# Mutating a minibinder against ribosomal silencing factor RsfS

The target is ribosomal silencing factor RsfS from Chloroflexota.

Target sequence: MAKARKAAADADRSALDVARRIVELAEDKKAADIVLLDLGGLTTLADYFVVCSGGSERQLDAIANGIVGGMRDEKIRPFGREGTPASHWVLVDFGIVIVHIFTPPEREFYQLEKHWSEAKTVLRVQ

Starting binder: PSADEEVRALKDEIREELREAIREGDVKAIKKNVRRLANLILLSPSVADEELKKEVEEAYERYSQ

Structure prediction before any mutation:
């Protein structure tokens, strides 16, 4: 049954599959420097970060909406959303996968990858 | 406004919403706001102080069920 299989697939591999799909959706909106980090073993609050950049407030909005819309088409909705394109940072919380979308100056300010340098980089798309 | 100013203001707002949710016993609002604070802690160590981390950790363990 599709519903039961989807629930079973929502274990560890479902989180990774969700994260990989989010990376694809960010690519479709021309997000730059997309990184998928595996936080497993470092914190219990999230399993994956997807971090990426947009060049303008309009592109941050497009990336965030593309991810939310694309995941909604697959019946996966976020728990919440924080920040705004105007603040040059948008966070989309899918539960065990957290998406961060920055303009490059704000990404440089937070240095999320350096903060989480012990995390495994699952993939990087330039 | 910079992202840092947004995040700091957001931290204060969410903490107040969490305290109100706890006073009212609104478990759904508690879980939501604990998660929102946890996301800010994961983003920036400069946002989190020792008391905030402890508060979020305790609430997370108590209400994440």
């Amino acid at each position: 049954m599709a519903k039961a299989r989807k629930a079973a697939a929502d274990a560890d591999r479902s989180a990774l599959d969700v994260a990989r799909r989010i990376v694809e959706l960010a690519e479709d909106k021309k997000a730059a420097d997309i990184v998928l980090l595996d936080l497993g073993g470092l914190t219990t609050l999230a399993d994956y970060f997807v971090v990426c950049s947009g060049g303008s407030e309009r592109q941050l909005d497009a990336i965030a909406n593309g991810i939310v819309g694309g995941m909604r088409d697959e019946k996966i909705r976020p728990f919440g959303r924080e920040g705004t394109p105007a603040s040059h940072w948008v966070l989309v919380d899918f539960g065990i996968v957290i998406v961060h979308i920055f303009t490059p100056p704000e990404r440089e300010f937070y240095q999320l990858e350096k903060h989480w340098s012990e995390a495994k980089t699952v993939l990087r798309v330039q | 406004p910079s992202a840092d100013e947004e995040v700091r203001a957001l931290k204060d707002e969410i903490r107040e919403e969490l305290r109100e949710a706890i006073r009212e016993g609104d478990v759904k609002a508690i879980k939501k706001n604990v998660r929102r604070l946890a996301n800010l802690i994961l983003l920036s160590p400069s946002v989190a102080d020792e008391e905030l981390k402890k508060e979020v950790e305790e609430a997370y363990e108590r209400y994440s069920q």

Every structure and binding outcome here comes from prediction, and none has been measured.

## Trial 1

What does Pro1→Leu + Asp4→Val do to the starting binder?

The variant ranks lower and is dropped. Binder residue 1 only grazes the target either way. In helix 1, Val4 keeps the aspartate's contact with target Phe109 and backbone hydrogen bond to Tyr110, and adds packing against that tyrosine, so the contacts do not explain the decline.

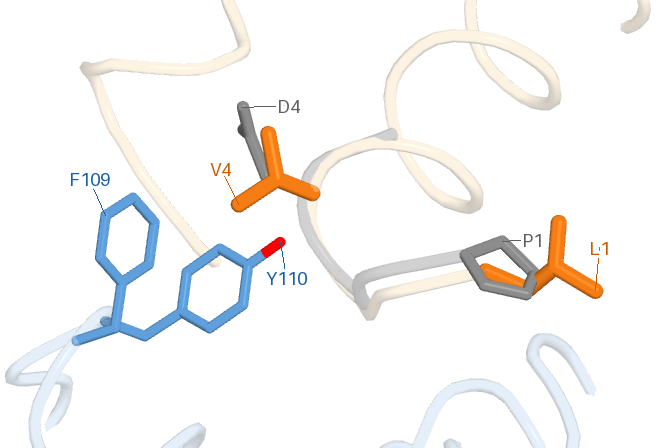
Asp4→Val and Pro1→Leu, with old side chains gray, new ones orange, and target Phe109 and Tyr110 blue. In every panel, a dashed line is a polar contact in that particular model; the discussion ignores those that don't recur across predictions.

## Trial 2

How does Asn39→Asp + Leu42→Pro + Tyr60→Trp compare with the start?

It ranks far lower and is discarded. No reliable complex emerges, so any cause is inferred. Proline probably distorts helix 2 where Leu42 sat against target Thr43, Leu45, Phe49 and Trp116. Binder Asp39 may repel target Asp93, the asparagine's hydrogen-bond partner, while Trp60 enlarges a helix 3 side chain that rested on target Leu45.

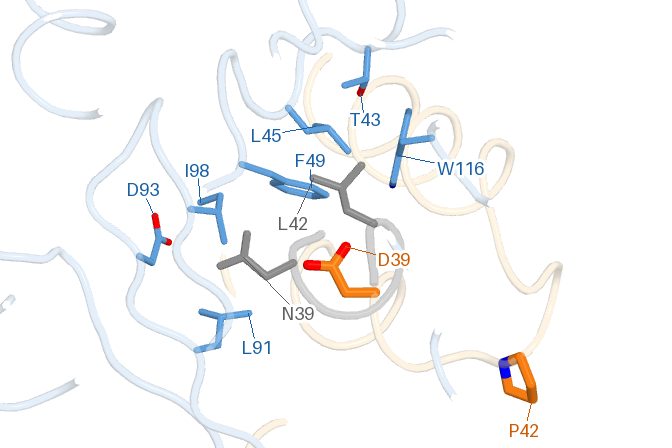
Leu42→Pro and Asn39→Asp laid onto the earlier pose, with target residues including Leu45, Asp93 and Trp116.

## Trial 3

Where does Ile22→Leu + Leu40→Ala + Ser44→Asn rank?

It ranks higher and becomes the best design so far. In helix 2, Ala40 gives up the leucine's contact with target Trp89, while loop residue 44 moves from target Tyr110 to His115. Binder residue 22 has no lasting contact either way. The pose shifts: binder Ala3 loses its backbone hydrogen bonds but joins Glu6 against target Phe109, and binder Val7 meets target Tyr110. This reseating of helix 1 may be the benefit, though no single mutation can be credited.

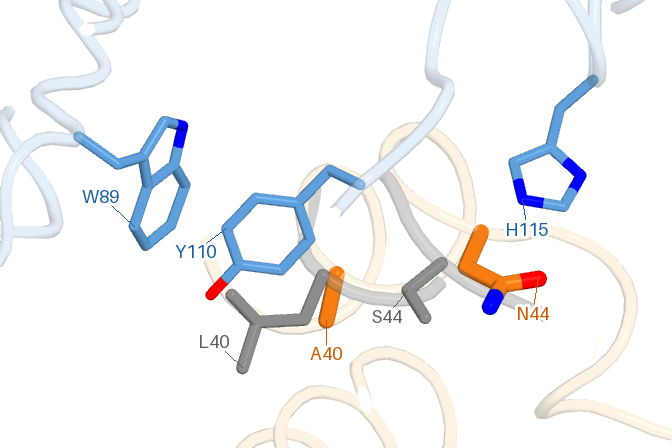
Ser44→Asn and Leu40→Ala, with target Trp89, Tyr110 and His115.

## Trial 4

What follows from adding Ala38→Ile + Asn39→Leu in helix 2?

Predicted affinity decreases sharply, and neither is kept. Ile38 stays on target Leu45 and also reaches Met1 and Arg5. Leu39 lies against target Leu91, Asp93 and Ile98 but cannot form the asparagine's hydrogen bond to Asp93. Covering that charge with hydrocarbon may be costly, as may losing the salt bridge from binder Arg36 to target Glu82.

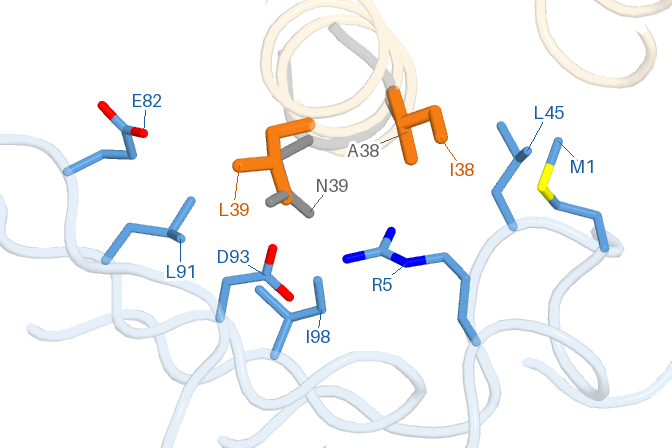
Asn39→Leu and Ala38→Ile, with target residues including Leu45, Leu91, Asp93 and Ile98.

## Trial 5

How does the binder respond to Arg19→Glu + Lys31→Arg?

The pair is predicted to be helpful and is carried forward. Neither position, in helices 1 and 2 respectively, holds a steady target contact before or after. An effect on the binder's own charge balance or fold is possible, but the interface offers no explanation.

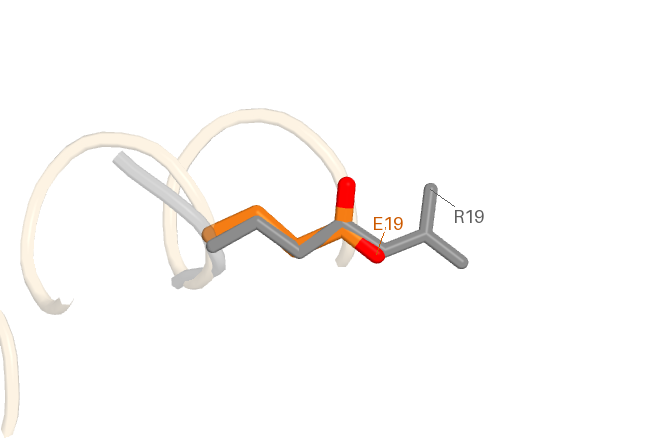
Arg19→Glu, with no target residue near enough to draw.

## Trial 6

What is the effect of Ala3→Pro + Asn44→Asp + Ser64→Leu?

It ranks below the best design so far and is set aside. Pro3 meets target Phe109 and Tyr110 as alanine did, and binder residue 64 still has no steady contact. In the loop, Asp44 only brushes target His115, where asparagine packed. That loosening may contribute, despite contacts gained elsewhere.

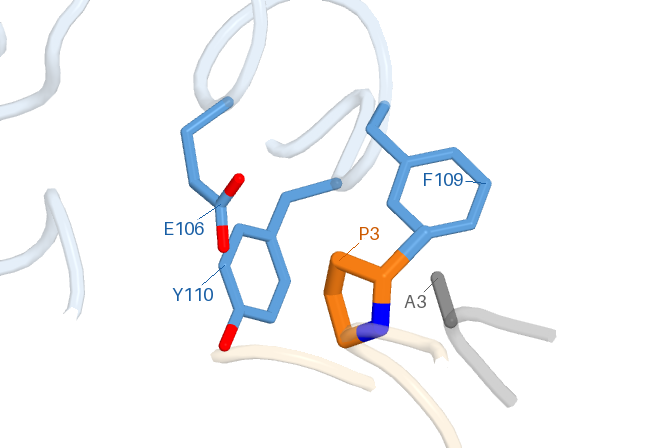
Ala3→Pro, with target Glu106, Phe109 and Tyr110.

## Trial 7

How does Ser2→Trp + Glu57→Thr fare?

It is predicted to be very harmful and is rejected. Beforehand, binder Ser2 skimmed target Phe109, and Glu57 in helix 3 leaned on target Leu45. The variant cannot be placed with confidence. Tryptophan might crowd the interface edge, or threonine, a poorer helix former, might unsettle helix 3.

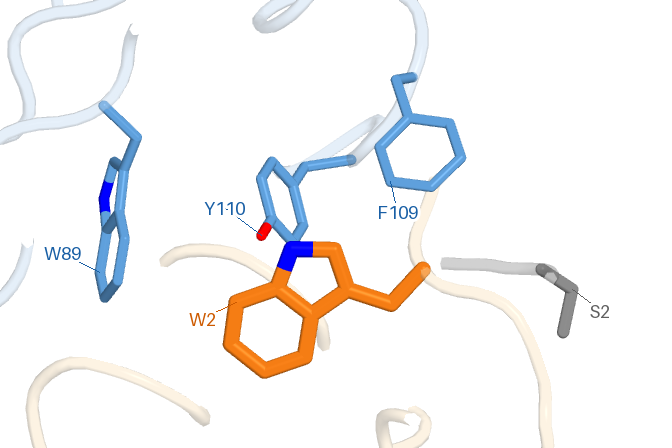
Ser2→Trp laid onto the earlier pose, with target Trp89, Phe109 and Tyr110.

## Trial 8

What happens with Leu18→Tyr + Ser64→Ile?

Predicted affinity increases, making this the best design so far. These sites in helices 1 and 3 have no persistent target contact in either form, so the gain may arise within the binder. It comes even though binder Arg35 loses its salt bridge to target Asp93, which suggests that bridge is dispensable.

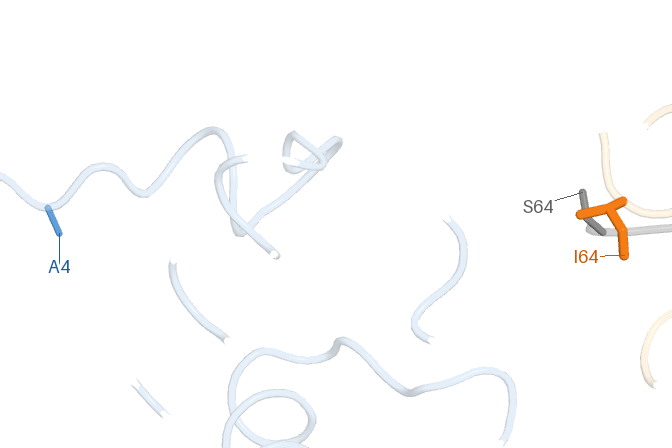
Ser64→Ile, with target Ala4.

## Trial 9

Where does Glu6→Trp + Arg35→Met leave the design?

It ranks much lower, so both are dropped. Binder residue 6 switches from target Phe109 to Tyr110, while Met35 keeps the arginine's contact with target Phe79. The pose shifts, separating binder Ala3, Leu10 and Pro45 from target Tyr110, Trp89 and His115, respectively. The bulky indole may be displacing helix 1.

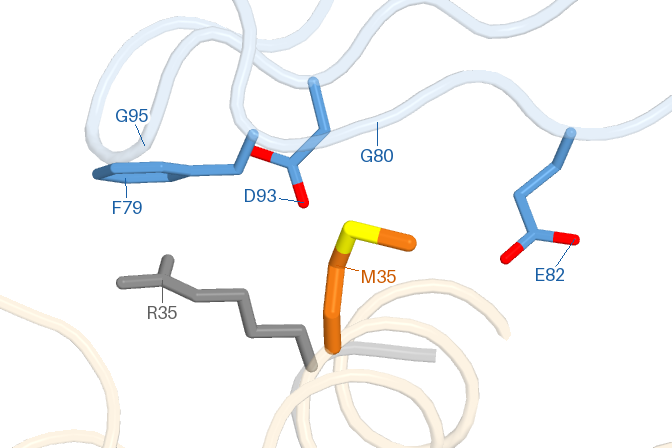
Arg35→Met, with target residues including Phe79, Glu82 and Asp93.

## Trial 10

What does Leu42→Glu + Leu43→Phe do at the end of helix 2?

Predicted affinity falls steeply, and the leucines stay. The variant has no trustworthy pose. Glutamate would bring a charge into the largely nonpolar patch around target Leu45, Phe49 and Trp116, a likely penalty. Phenylalanine may also fit poorly where Leu43 met target Trp89 and Tyr110.

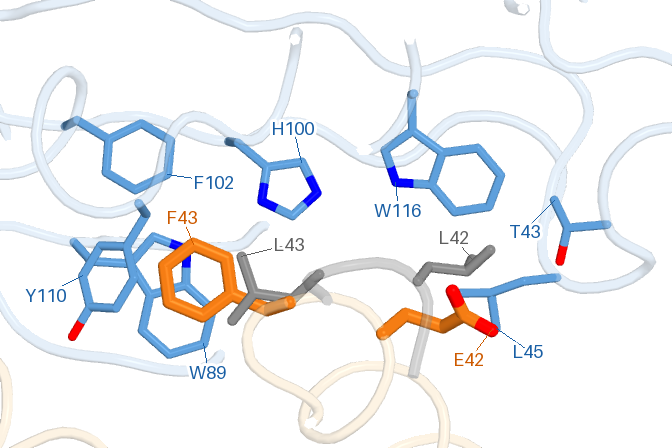
Leu42→Glu and Leu43→Phe, with target residues including Leu45, Trp89, Tyr110 and Trp116.

## Trial 11

How does Ala3→Ile + Glu57→Thr compare with the best design so far?

It ranks far lower and is not kept. The contacts reveal no reason: binder residue 3 still rests on target Phe109 and Tyr110, and binder residue 57 still grazes target Thr44 and Leu45. Thr57 also appears in trial 7, making it a suspect, though an unproven one.

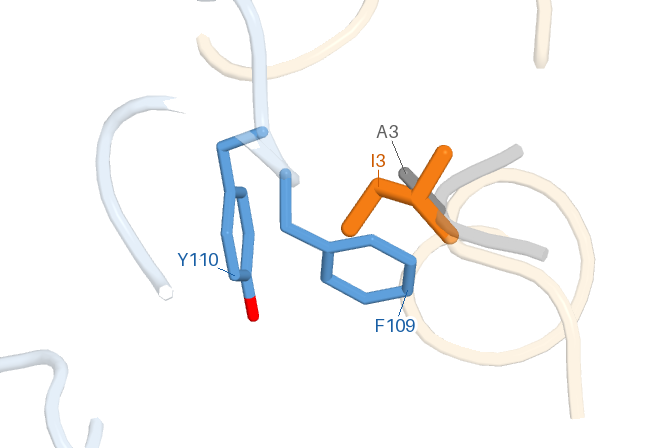
Ala3→Ile, with target Phe109 and Tyr110.

## Trial 12

What comes of Ala3→Val + Ile14→Val in helix 1?

The pair is predicted to be strongly harmful and is discarded. Val3 keeps target Tyr110 but leaves Phe109 for Trp89, Phe102 and Glu106, and Val14 loses a faint contact with target Glu82. Binder Glu6, Leu10 and Pro45 come away from target Phe109, Trp89 and His115. Those losses may outweigh the polar contacts that binder Arg35 regains.

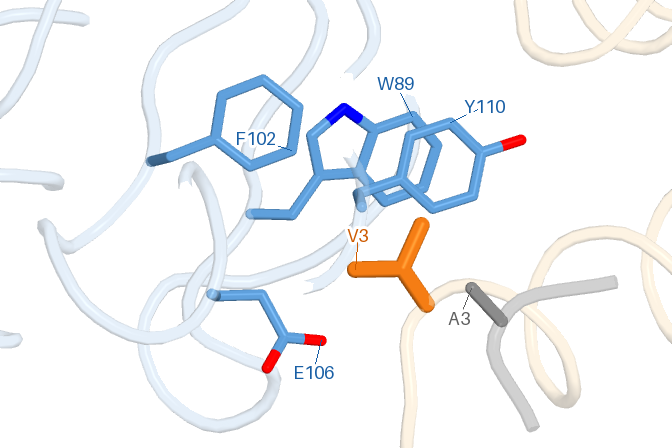
Ala3→Val, with the old binder laid onto the new pose beside target Trp89, Phe102, Glu106 and Tyr110.

## Trial 13

How does Ala3→Arg + Glu6→Gly affect predicted affinity?

Predicted affinity decreases, and the best design so far stands. Arg3 preserves the packing against target Phe109 and Tyr110, but Gly6 has no side chain to meet Phe109 and may loosen helix 1. New hydrogen bonds from binder Asn44 and Tyr60 apparently do not compensate.

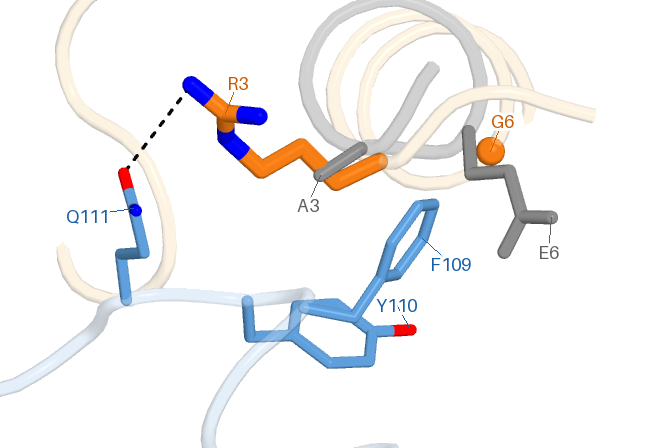
Ala3→Arg and Glu6→Gly, with target Phe109, Tyr110 and Gln111.

## Trial 14

Where does Leu43→Ile + Glu57→Thr land?

This variant ranks much lower and is dropped. Ile43, branching nearer the backbone than leucine, holds target Trp89 but loses Tyr110. Binder Leu10 and Pro45 also release target Trp89 and His115. Binder residue 57 remains marginal to the interface, yet Thr57 again accompanies a large decline, so isoleucine cannot take sole blame.

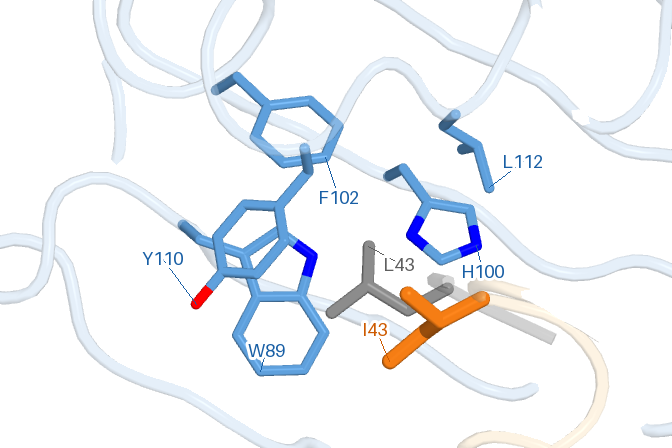
Leu43→Ile, with target residues including Trp89, Phe102 and Tyr110.

## Trial 15

What results from Arg36→His + Leu42→Tyr in helix 2?

A large decrease in predicted affinity rules the pair out. His36 replaces a salt bridge to target Glu82 with a hydrogen bond and packing. Tyr42 retains target Leu45, Phe49 and Trp116 and trades Thr43 for Ile98. The cost could lie in the lost charge pairing, in a larger and more polar side chain at a nonpolar site, or in both.

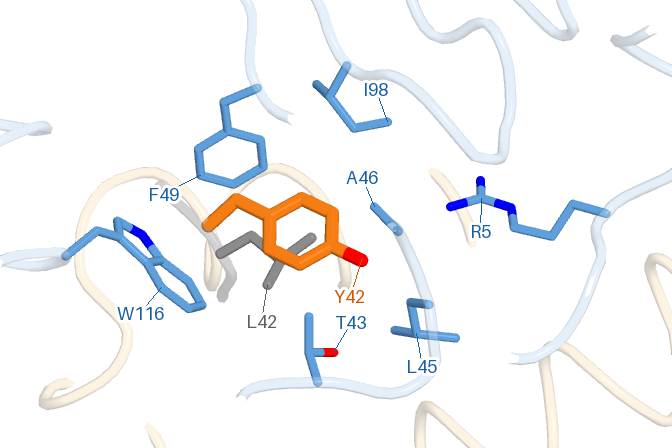
Leu42→Tyr, with target residues including Leu45, Phe49, Ile98 and Trp116.

## Trial 16

How does the design take Glu6→Gln + Arg35→Gln?

It ranks lower, so neither carries forward. The glutamines maintain the contacts with target Phe109 and Phe79, respectively. However, target Glu82 loses its salbridge partner, binder Arg36, which now only packs against it, and gains a hydrogen bond from binder Asn39. Binder Leu42 also leaves target Thr43. These indirect changes may account for the decline.

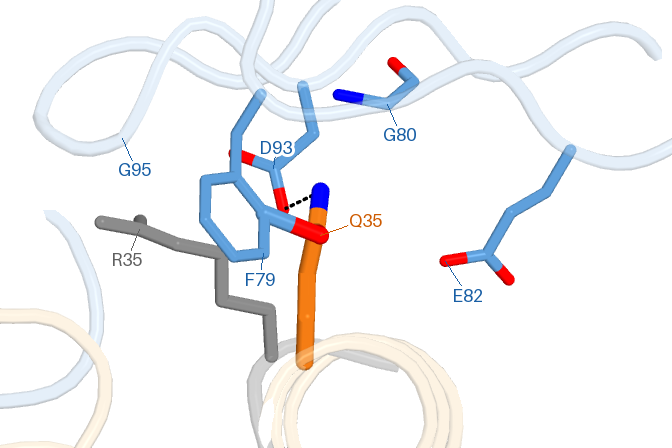
Arg35→Gln, with target residues including Phe79, Glu82 and Asp93.

## Trial 17

What is predicted for Leu42→Gly + Val56→Ala?

The pair is predicted to be severely harmful and is rejected. No dependable pose is found. Both original side chains lay against target Leu45, so trimming them probably uncovers that patch, and glycine may also weaken helix 2.

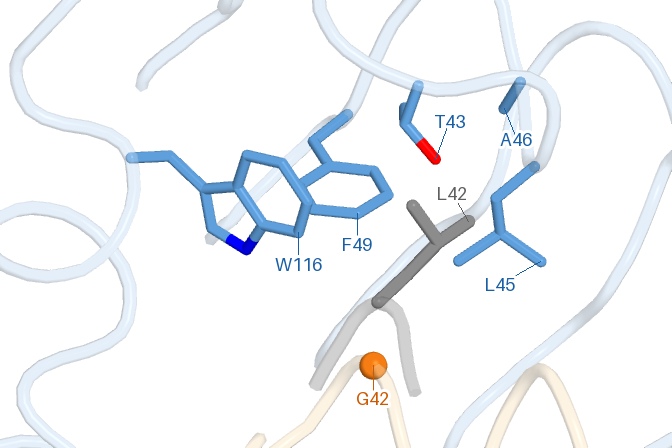
Leu42→Gly, with target Thr43, Leu45, Ala46, Phe49 and Trp116.

## What RsfS wants from a binder

The overall best design comes from trial 8 and ranks far above the start, with a confidently predicted interface. It carries Leu18→Tyr + Arg19→Glu + Ile22→Leu + Lys31→Arg + Leu40→Ala + Ser44→Asn + Ser64→Ile.

Final binder: PSADEEVRALKDEIREEYEEALREGDVKAIRKNVRRLANAILLNPSVADEELKKEVEEAYERYIQ

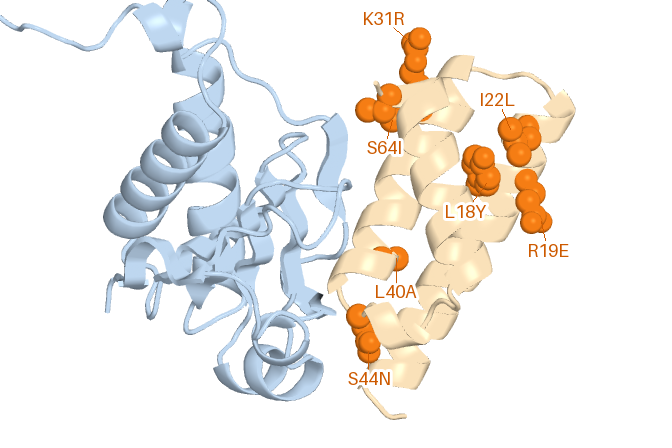
The final complex, with the target pale blue, the binder pale orange and side chains that differ from the start as orange spheres.

Because mutations always come in groups here, preferences at single positions are inferences. The predictions favor a nonpolar center: binder Leu42 against target Thr43, Leu45, Phe49 and Trp116, binder Leu43 against target Trp89 and Tyr110, and binder Ala38, Val56 and Tyr60 around target Leu45. Beside it they favor polar partners for the target's acids, with binder Asn39 hydrogen-bonded to Asp93 and binder Arg36 paired with Glu82, while binder Arg35 rests on target Phe79.

In helix 1, they favor a small Ala3 that joins Glu6 and Val7 over target Phe109 and Tyr110, with binder Leu10 on target Trp89. The binder's loop residues Asn44 and Pro45 cover target His115.

The predictions disfavor proline, glycine, glutamate or tyrosine at binder position 42, aspartate or leucine at 39, larger residues at 3, threonine at 57, and replacing either arginine at 35 or 36. Extra contacts alone do not ensure a higher rank, whereas changes away from the interface that leave its center intact can raise predicted affinity.